Designing an antibody Fv against a Mucilaginibacter bulb-type lectin domain

A phenylalanine in one of the target's loops is the most distinctive residue of this site, with aromatic and aliphatic side chains from the antibody gathered around it. The target is a bulb-type lectin domain-containing protein from Mucilaginibacter, possibly just one domain of it, and the binder is an Fv with a heavy and a light chain. All structures here are predicted, and the effect of each substitution is judged from those models rather than measured.

Target sequence: MRYTIDLNKITLANGYSIEFNYKIKKTLTVHDVVIIVIDPPYDVIYNYNVFAISLTGDFLWRIGEIGSYCWESDHCPYVEAIVNENHELVLFNWCDTAVIVNYQTGQVIRTYQTK

Starting design: VH: EVQLQQSGAELVRPGALVKLSCKASGFDFERHFTHWVKQRPEQGLEWIGWILAYVGITIYDPRFRGKASITADTSSNTAYLQLSSLTSEDAAVYYCATSTVEYQNNMDYWGQGTTLTVSA VL: DIQMTQSPSSLFASLGGKVTITCKASQDISKKVAWFQHKPGKGPRLLIHYASKLQPGIPSRFSGSGSGRDYSFSISNLEPEDIATYYCLQTYNGPTFGGGTKLEIK

Predicted structure:
């Protein structure tokens, strides 16, 4: 087992414990990178809620702005993360936007609408 | 000028709780890692963990899980180390230190240290 | 957890001389090692990072080298202000310090 999750905490195999501001909703491991989606409350605008850490506890990146689809005043946190058929990391936000991300750097590659 | 100003020496009783502070100036506090390090003469330097305030992430060495709690207040540019259930093993000098995102563990700048004494 | 084995634990040396301190990592750390000077009553001072890169303002008589698991730190032309304890630190992952080397100068 590479890591365990307890509410807002992730404990790595080496015993290091990382704590986030909000509960961890979803994790996904892509090669040696752990992608973490946290679950902000309904009454908080917290749209950059996806993080990446290494399996040894290094902070790698936090998801950033997605260009014209990044609405600071809207409630559009990410709710899901997958690896698609083309081996790309895809994040889905609450506002019907899919975001393809470089899993190593967090750089947004492209976006598309899901509806 | 980069500065990390730590709170003064503490004398506490076993079983108590203490909160040490580290006030930063001269750099972007919330976008730098703030580390805490414990020093006992026989044990050398022991890394406790870090906080990255703008993302709200903390990390702890396994030896300090349940003992240490690291927090930050970005409005005052101050990091805190809380130590609970104090024993003689916790008597030490505690340092805060900073590092950049590019070199997360380099600990470029250090505070002057805070001495914690635990009396019987 | 990466262990750093630092040698020796203490040194005596003459003014104007040269000393060398070593650190051996329990695994390859790809030159991610830093060296610190620590004097009583003050916080540690970063001297060298990435095995050999001198921090700004640090005299060139301080040097570092190494690769893989094996790293060295040297001070040449020793001065009285070099009396301190020196530490290595692996910065590859969750950082760990070496045991330290206390330097005395006669």
């Amino acid at each position: 087992m590479r890591y365990t999750i307890d509410l807002n905490k992730i404990t790595l195999a080496n015993g290091y414990s990382i704590e986030f501001n909000y509960k961890i909703k979803k994790t996904l491991t892509v090669h040696d990178v752990v992608i973490i989606v946290i679950d902000p409350p309904y009454d908080v605008i917290y749209n950059y809620n996806v993080f990446a850490i290494s399996l040894t506890g290094d902070f790698l990146w936090r998801i950033g702005e997605i260009g014209s689809y990044c609405w600071e005043s809207d409630h559009c946190p990410y709710v899901e993360a997958i690896v698609n058929e083309n081996h790309e990391l895809v994040l889905f936000n609450w506002c019907d936007t899919a975001v393809i991300v470089n899993y190593q750097t967090g750089q947004v590659i492209r976006t598309y609408q899901t509806k | 000028e980069v500065q990390l100003q730590q709170s003064g020496a503490e004398l506490v009783r076993p079983g108590a709780l203490v909160k040490l502070s580290c006030k930063a100036s001269g750099f972007d506090f919330e976008r730098h890692f703030t580390h805490w390090v414990k020093q006992r003469p026989e044990q050398g330097l022991e890394w406790i963990g870090w906080i990255l305030a703008y993302v709200g992430i903390t990390i702890y060495d396994p030896r300090f899980r349940g003992k240490a709690s690291i927090t930050a207040d970005t409005s005052s540019n101050t990091a805190y180390l809380q130590l609970s259930s104090l024993t003689s093993e916790d008597a030490a000098v505690y340092y805060c230190a900073t590092s950049t995102v590019e070199y997360q563990n380099n600990m470029d700048y250090w505070g002057q240290g805070t001495t914690l004494t635990v009396s019987a | 957890d990466i262990q750093m084995t630092q040698s020796p634990s203490s040194l005596f040396a003459s003014l104007g001389g040269k000393v060398t301190i070593t650190c051996k990592a329990s695994q390859d750390i790809s030159k991610k090692v830093a060296w610190f000077q620590h004097k009583p009553g003050k916080g540690p001072r970063l001297l060298i990072h990435y095995a050999s890169k001198l921090q700004p303002g640090i005299p060139s008589r301080f040097s570092g080298s190494g690769s893989g698991r094996d790293y060295s730190f040297s001070i040449s032309n020793l001065e009285p202000e070099d009396i301190a304890t020196y530490y290595c630190l692996q910065t590859y992952n969750g950082p760990t310090f070496g045991g330290g080397t206390k330097l005395e100068i006669k």

Numbering runs sequentially along each chain, without an antibody numbering scheme. The phenylalanine is target Phe59, and at the start heavy Phe33, Trp50, Leu52, Ile57 and Gln104 lie against it. Heavy Thr58 and Tyr60 pair backbone to backbone with target Glu19 and Ser17 on a nearby strand. Each variant is built on the running best and compared with it.

The first variant combines heavy Phe33Leu, Val101Ile and Gln104Arg, and its predicted effect is strongly negative. Previously, Phe33 in CDR-H1 and Gln104 in CDR-H3 both contact target Phe59, Gln104 also hydrogen bonds to its backbone, and Val101 has no stable contact. The variant cannot be placed reliably on the target. Losing an aromatic ring and an amide beside Phe59 could both matter, but their effects are not separable.

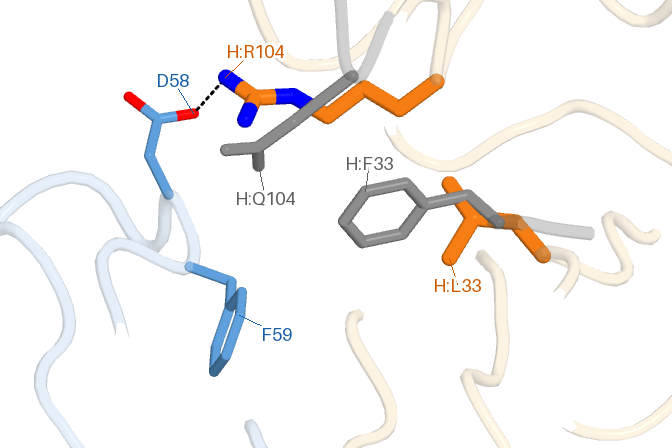
Heavy Gln104Arg and Phe33Leu beside target Asp58 and Phe59, with old side chains gray, new ones orange and target residues blue. Here and below, any dashes link polar atoms that lie close in one sampled model; only those that persist from model to model count as bonds in the text.

With heavy Phe33Tyr, Tyr54Arg and Ile59Asn together, the design is expected to be a much weaker binder. In the starting CDR-H2, the backbone of Tyr54 hydrogen bonds to target Arg62, and Ile59 rests on target Tyr16, Ile18 and Gly57. Again the binding mode is uncertain. A positive charge near Arg62 and a polar amide on a hydrophobic patch are plausible liabilities, though neither is tested alone.

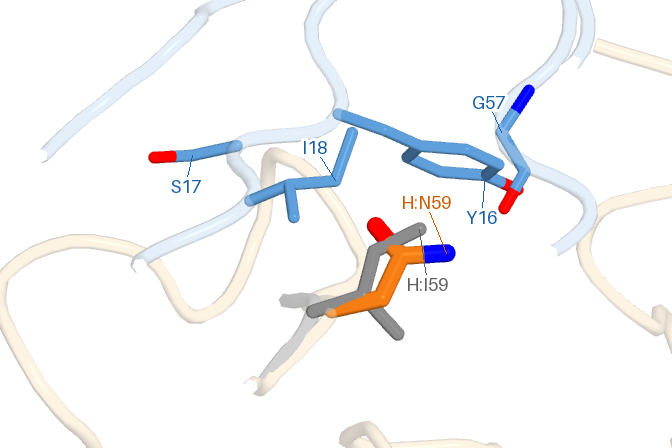
Heavy Ile59Asn, overlaid on the earlier design's pose, with target Tyr16, Ser17, Ile18 and Gly57.

Heavy Phe33Tyr by itself has a large negative predicted effect. The original ring sits against target Phe59, and adding just a hydroxyl leaves no dependable model of the complex. That group may lack room or a hydrogen-bonding partner in these nonpolar surroundings. It could also be enough to account for the previous result.

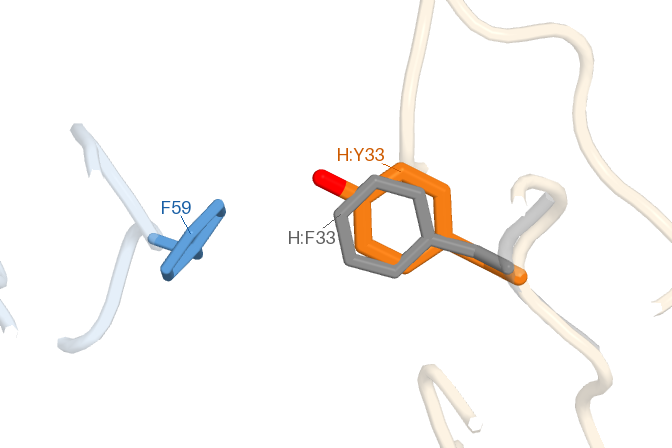
Heavy Phe33Tyr next to target Phe59.

Light Gly94Asn, in CDR-L3, is expected to give a far weaker binder. The glycine hydrogen bonds to target Tyr16 through its backbone, whereas the asparagine variant has no trustworthy pose. Glycine takes little space and allows unusual backbone angles, so a side chain here may crowd the interface or reshape the loop.

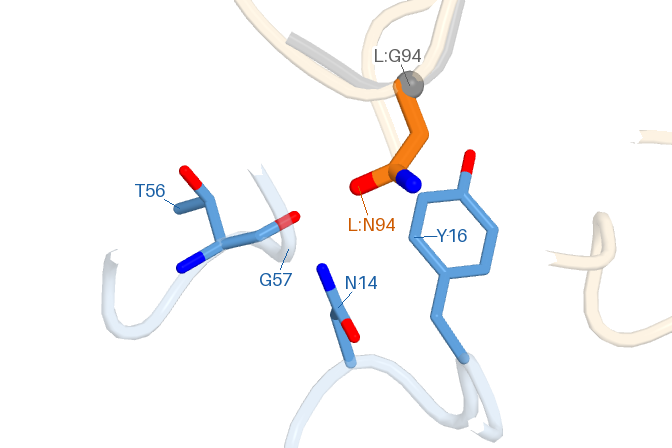
Light Gly94Asn, superimposed on the earlier design's pose, with target Asn14, Tyr16, Thr56 and Gly57.

For heavy Gly56Asn, in CDR-H2, the predicted effect is strongly positive. The glycine only grazes target Glu19, Phe20 and Asn21, but the asparagine lies against Asn21 and hydrogen bonds to it. Amides can both donate and accept hydrogen bonds, so this pairing probably makes use of a polar spot that was nearly vacant. Elsewhere, heavy Gln104 gains contact with target Asp58, and heavy Tyr54 loses its backbone bond to target Arg62. This variant becomes the running best.

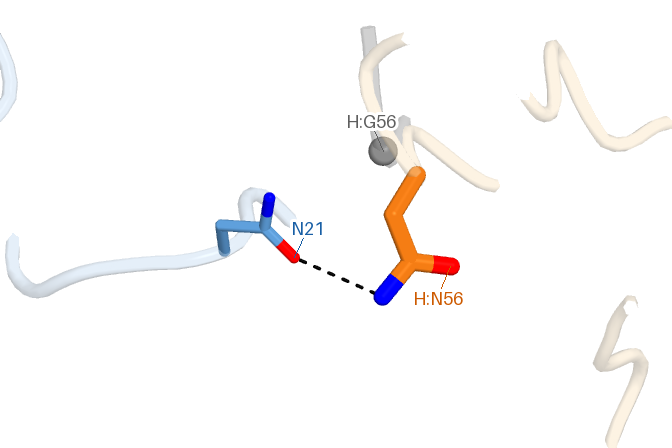
Heavy Gly56Asn alongside target Asn21.

Heavy Gln104Asn comes next, and the result is expected to be a much weaker binder. The glutamine touches target Asp58 and Phe59 and hydrogen bonds to the Phe59 backbone. Asparagine keeps the amide but is one methylene shorter, and the complex can no longer be modelled with confidence. Reduced reach may be the difficulty in this sequence background.

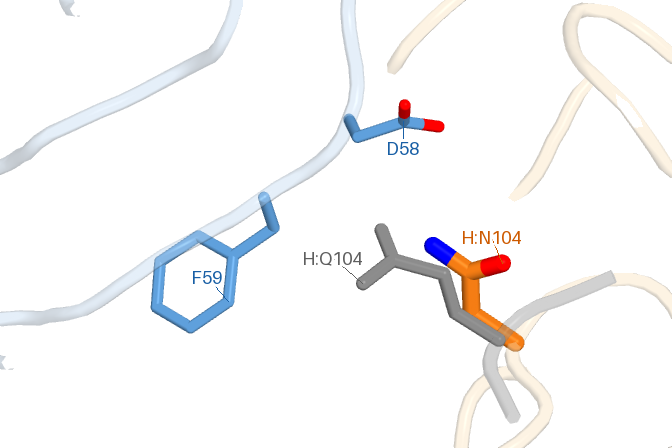
Heavy Gln104Asn near target Asp58 and Phe59.

The predicted effect of light Tyr92Lys, in CDR-L3, is positive. Both side chains make only marginal contact with target Asp58, so the contacts do not explain the gain. Lysine might offer some longer-range attraction to the aspartate, but no salt bridge appears. The substitution joins heavy Asn56 in the running best.

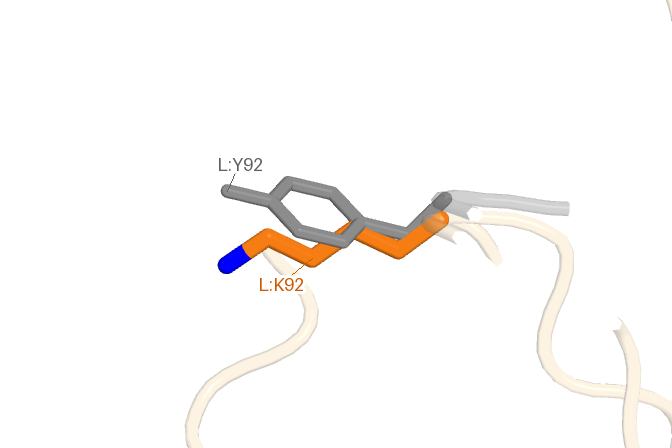
Light Tyr92Lys, with no target residue near enough to be drawn.

Combining heavy Val101Ile, heavy Gln104Asn and light Pro95Val yields what is expected to be a much stronger binder. Ile101, one carbon larger than the valine, now reaches target Phe59. Asn104 keeps the hydrogen bond to the Phe59 backbone and lies against target Asp58. Light Val95 makes a backbone hydrogen bond to target Tyr16, which the proline only brushed, while light Gly94 gives up its own. Replacing proline frees a backbone NH and may let the loop settle differently. Heavy Asp61 and light Asn93 also gain hydrogen bonds, to target Tyr16 and Asn14 respectively.

No single substitution can take the credit. Gln104Asn was unfavorable alone, which suggests that its fit depends on the other changes, possibly including the earlier light Lys92. All three are carried into the running best.

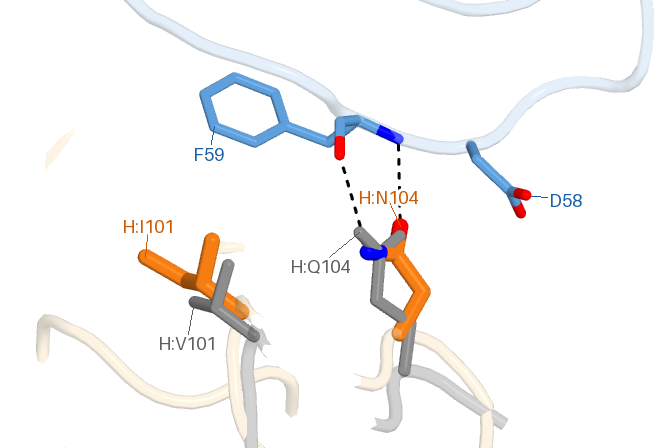
Heavy Gln104Asn and Val101Ile with target Asp58 and Phe59.

Heavy Ile59Trp has a strongly negative predicted effect. The tryptophan touches the same target residues as the isoleucine, Tyr16, Ile18 and Gly57, so the contacts alone give no reason. Perhaps the large, rigid indole fits poorly in a space suited to a branched aliphatic side chain.

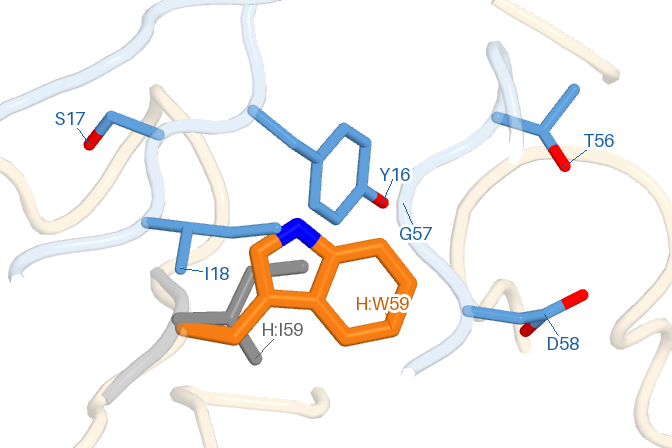
Heavy Ile59Trp among target Tyr16, Ser17, Ile18, Thr56, Gly57 and Asp58.

Tried on the current running best, heavy Phe33Tyr is expected to make a far weaker binder. The tyrosine scarcely reaches target Phe59, and heavy Trp50 and Ile101 lose their contacts with it too. Heavy Val55 now touches Phe59, and heavy Asn104 swaps packing on target Asp58 for a hydrogen bond, but these evidently do not compensate. The hydroxyl seems to disturb the whole hydrophobic cluster, consistent with the earlier result.

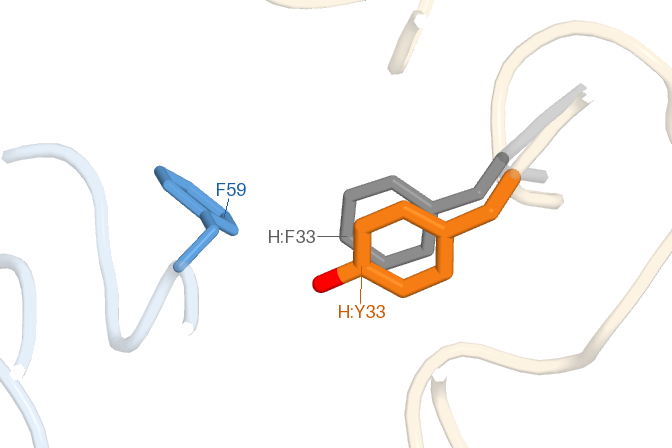
Heavy Phe33Tyr and target Phe59.

For heavy Ile57Ala, the predicted effect is negative. The isoleucine spans target Phe20, Phe51 and Phe59, while alanine reaches only Phe20. Heavy Trp50 also leaves Phe59, and the hydrogen bonds from heavy Asn56 and Asp61 disappear. Heavy Tyr54 and Val55 pick up contacts with target Arg62 and Phe59 respectively, but a methyl group is probably too small to fill the space among the rings.

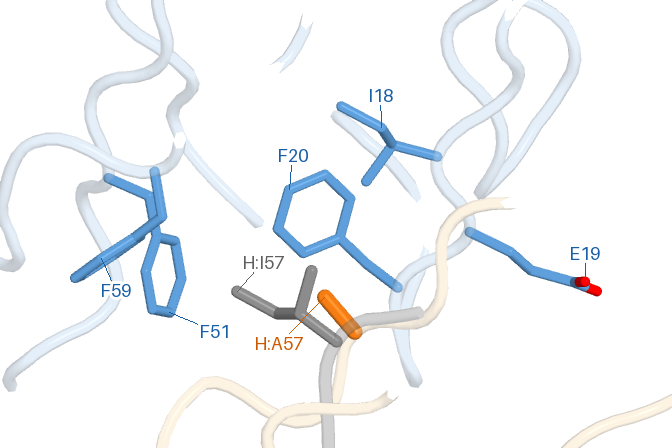
Heavy Ile57Ala with target Ile18, Glu19, Phe20, Phe51 and Phe59.

A weaker binder is expected from heavy Trp50Thr, in CDR-H2. The indole lies against target Phe59, whereas threonine makes no consistent contact. Heavy Ile59 also loses touch with target Tyr16 and Gly57, suggesting that the tryptophan both covers the target and supports a neighboring side chain.

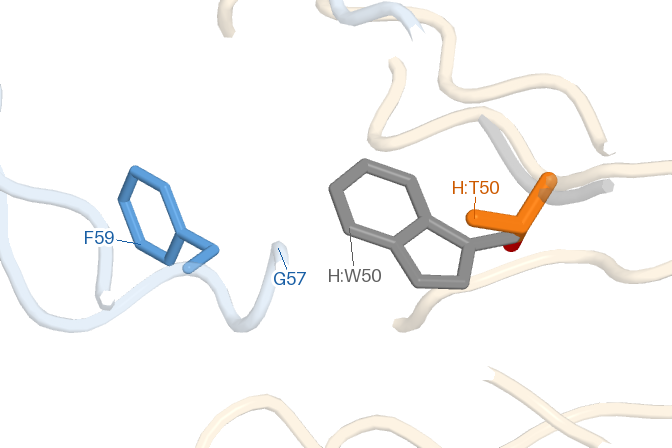
Heavy Trp50Thr near target Gly57 and Phe59.

The predicted effect of heavy Asn104Lys is large and negative. Lysine stays against target Asp58 and forms a salt bridge with it, but the hydrogen bond to the Phe59 backbone is gone, as is the contact between heavy Ile101 and Phe59. An exposed charge pair may be worth less than the interactions it displaces. The earlier variant containing Arg104 fits this reading, although it carried other substitutions.

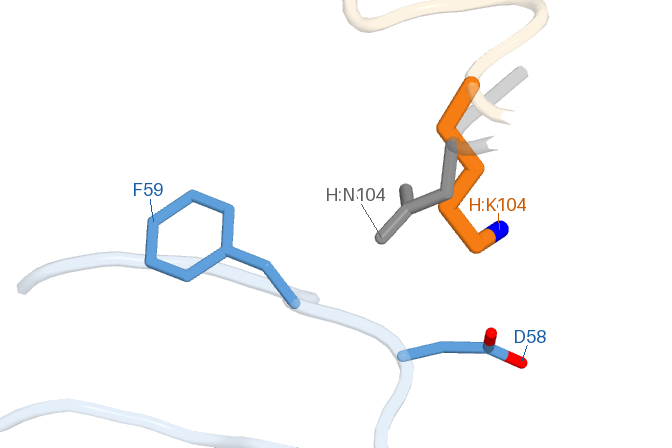
Heavy Asn104Lys beside target Asp58 and Phe59.

Heavy Leu52Thr, Tyr54Phe and Ile59Val, all in CDR-H2, are together expected to produce a much weaker binder. Thr52 loses the leucine's contact with target Phe59, and Val59 keeps target Tyr16 and Ile18 but no longer reaches Gly57. Phe54 rests on target Arg62, which the tyrosine hardly touched, while heavy Asn56 loses its hold on target Asn21. Shrinking hydrophobic side chains probably loosens the loop's fit, but the individual contributions are unknown.

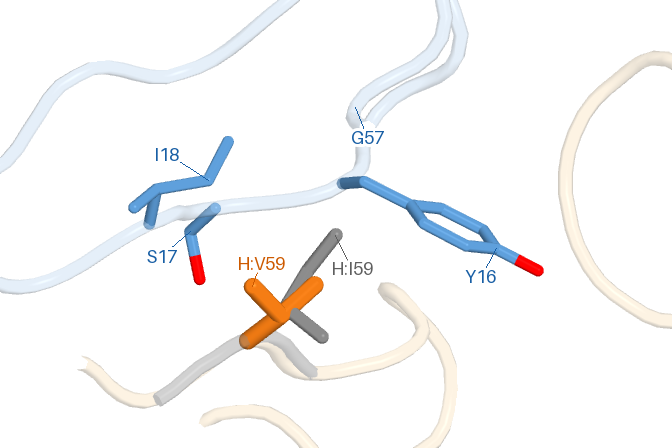
Heavy Ile59Val with target Tyr16, Ser17, Ile18 and Gly57.

The best design overall carries heavy Gly56Asn, Val101Ile and Gln104Asn with light Tyr92Lys and Pro95Val. Its interface is modelled confidently, and it is expected to be a much stronger binder than the starting design.

Final design: VH: EVQLQQSGAELVRPGALVKLSCKASGFDFERHFTHWVKQRPEQGLEWIGWILAYVNITIYDPRFRGKASITADTSSNTAYLQLSSLTSEDAAVYYCATSTIEYNNNMDYWGQGTTLTVSA VL: DIQMTQSPSSLFASLGGKVTITCKASQDISKKVAWFQHKPGKGPRLLIHYASKLQPGIPSRFSGSGSGRDYSFSISNLEPEDIATYYCLQTKNGVTFGGGTKLEIK

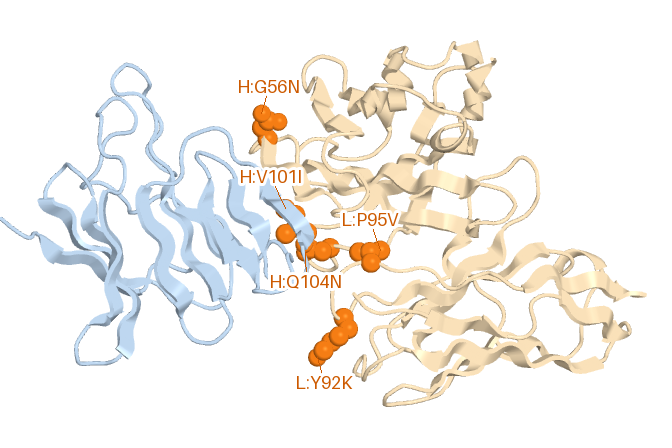
The whole final complex, with the target pale blue, the binder pale orange and the side chains that differ from the start as orange spheres.

For this target, the predictions favor a close hydrophobic enclosure around its Phe59: phenylalanine at heavy 33, tryptophan at heavy 50 and aliphatic side chains at heavy 52, 57 and 101. Isoleucine suits heavy 57, among the target's phenylalanines, and heavy 59, over target Tyr16 and Ile18. The polar contacts they favor are mostly uncharged: the strand pairing through heavy Thr58 and Tyr60, asparagine at heavy 56 facing target Asn21, and an amide at heavy 104 bonding to the target Phe59 backbone. Asparagine succeeds at that last position only in a design that also has heavy Ile101, light Val95 and light Lys92. Light CDR-L3 supplies a backbone bond to target Tyr16, and its Lys92 helps for unclear reasons.

The predictions argue against a hydroxyl at heavy 33, small side chains at heavy 50 or 57, tryptophan at heavy 59, asparagine in place of light Gly94, and trading the amide at heavy 104 for a salt bridge.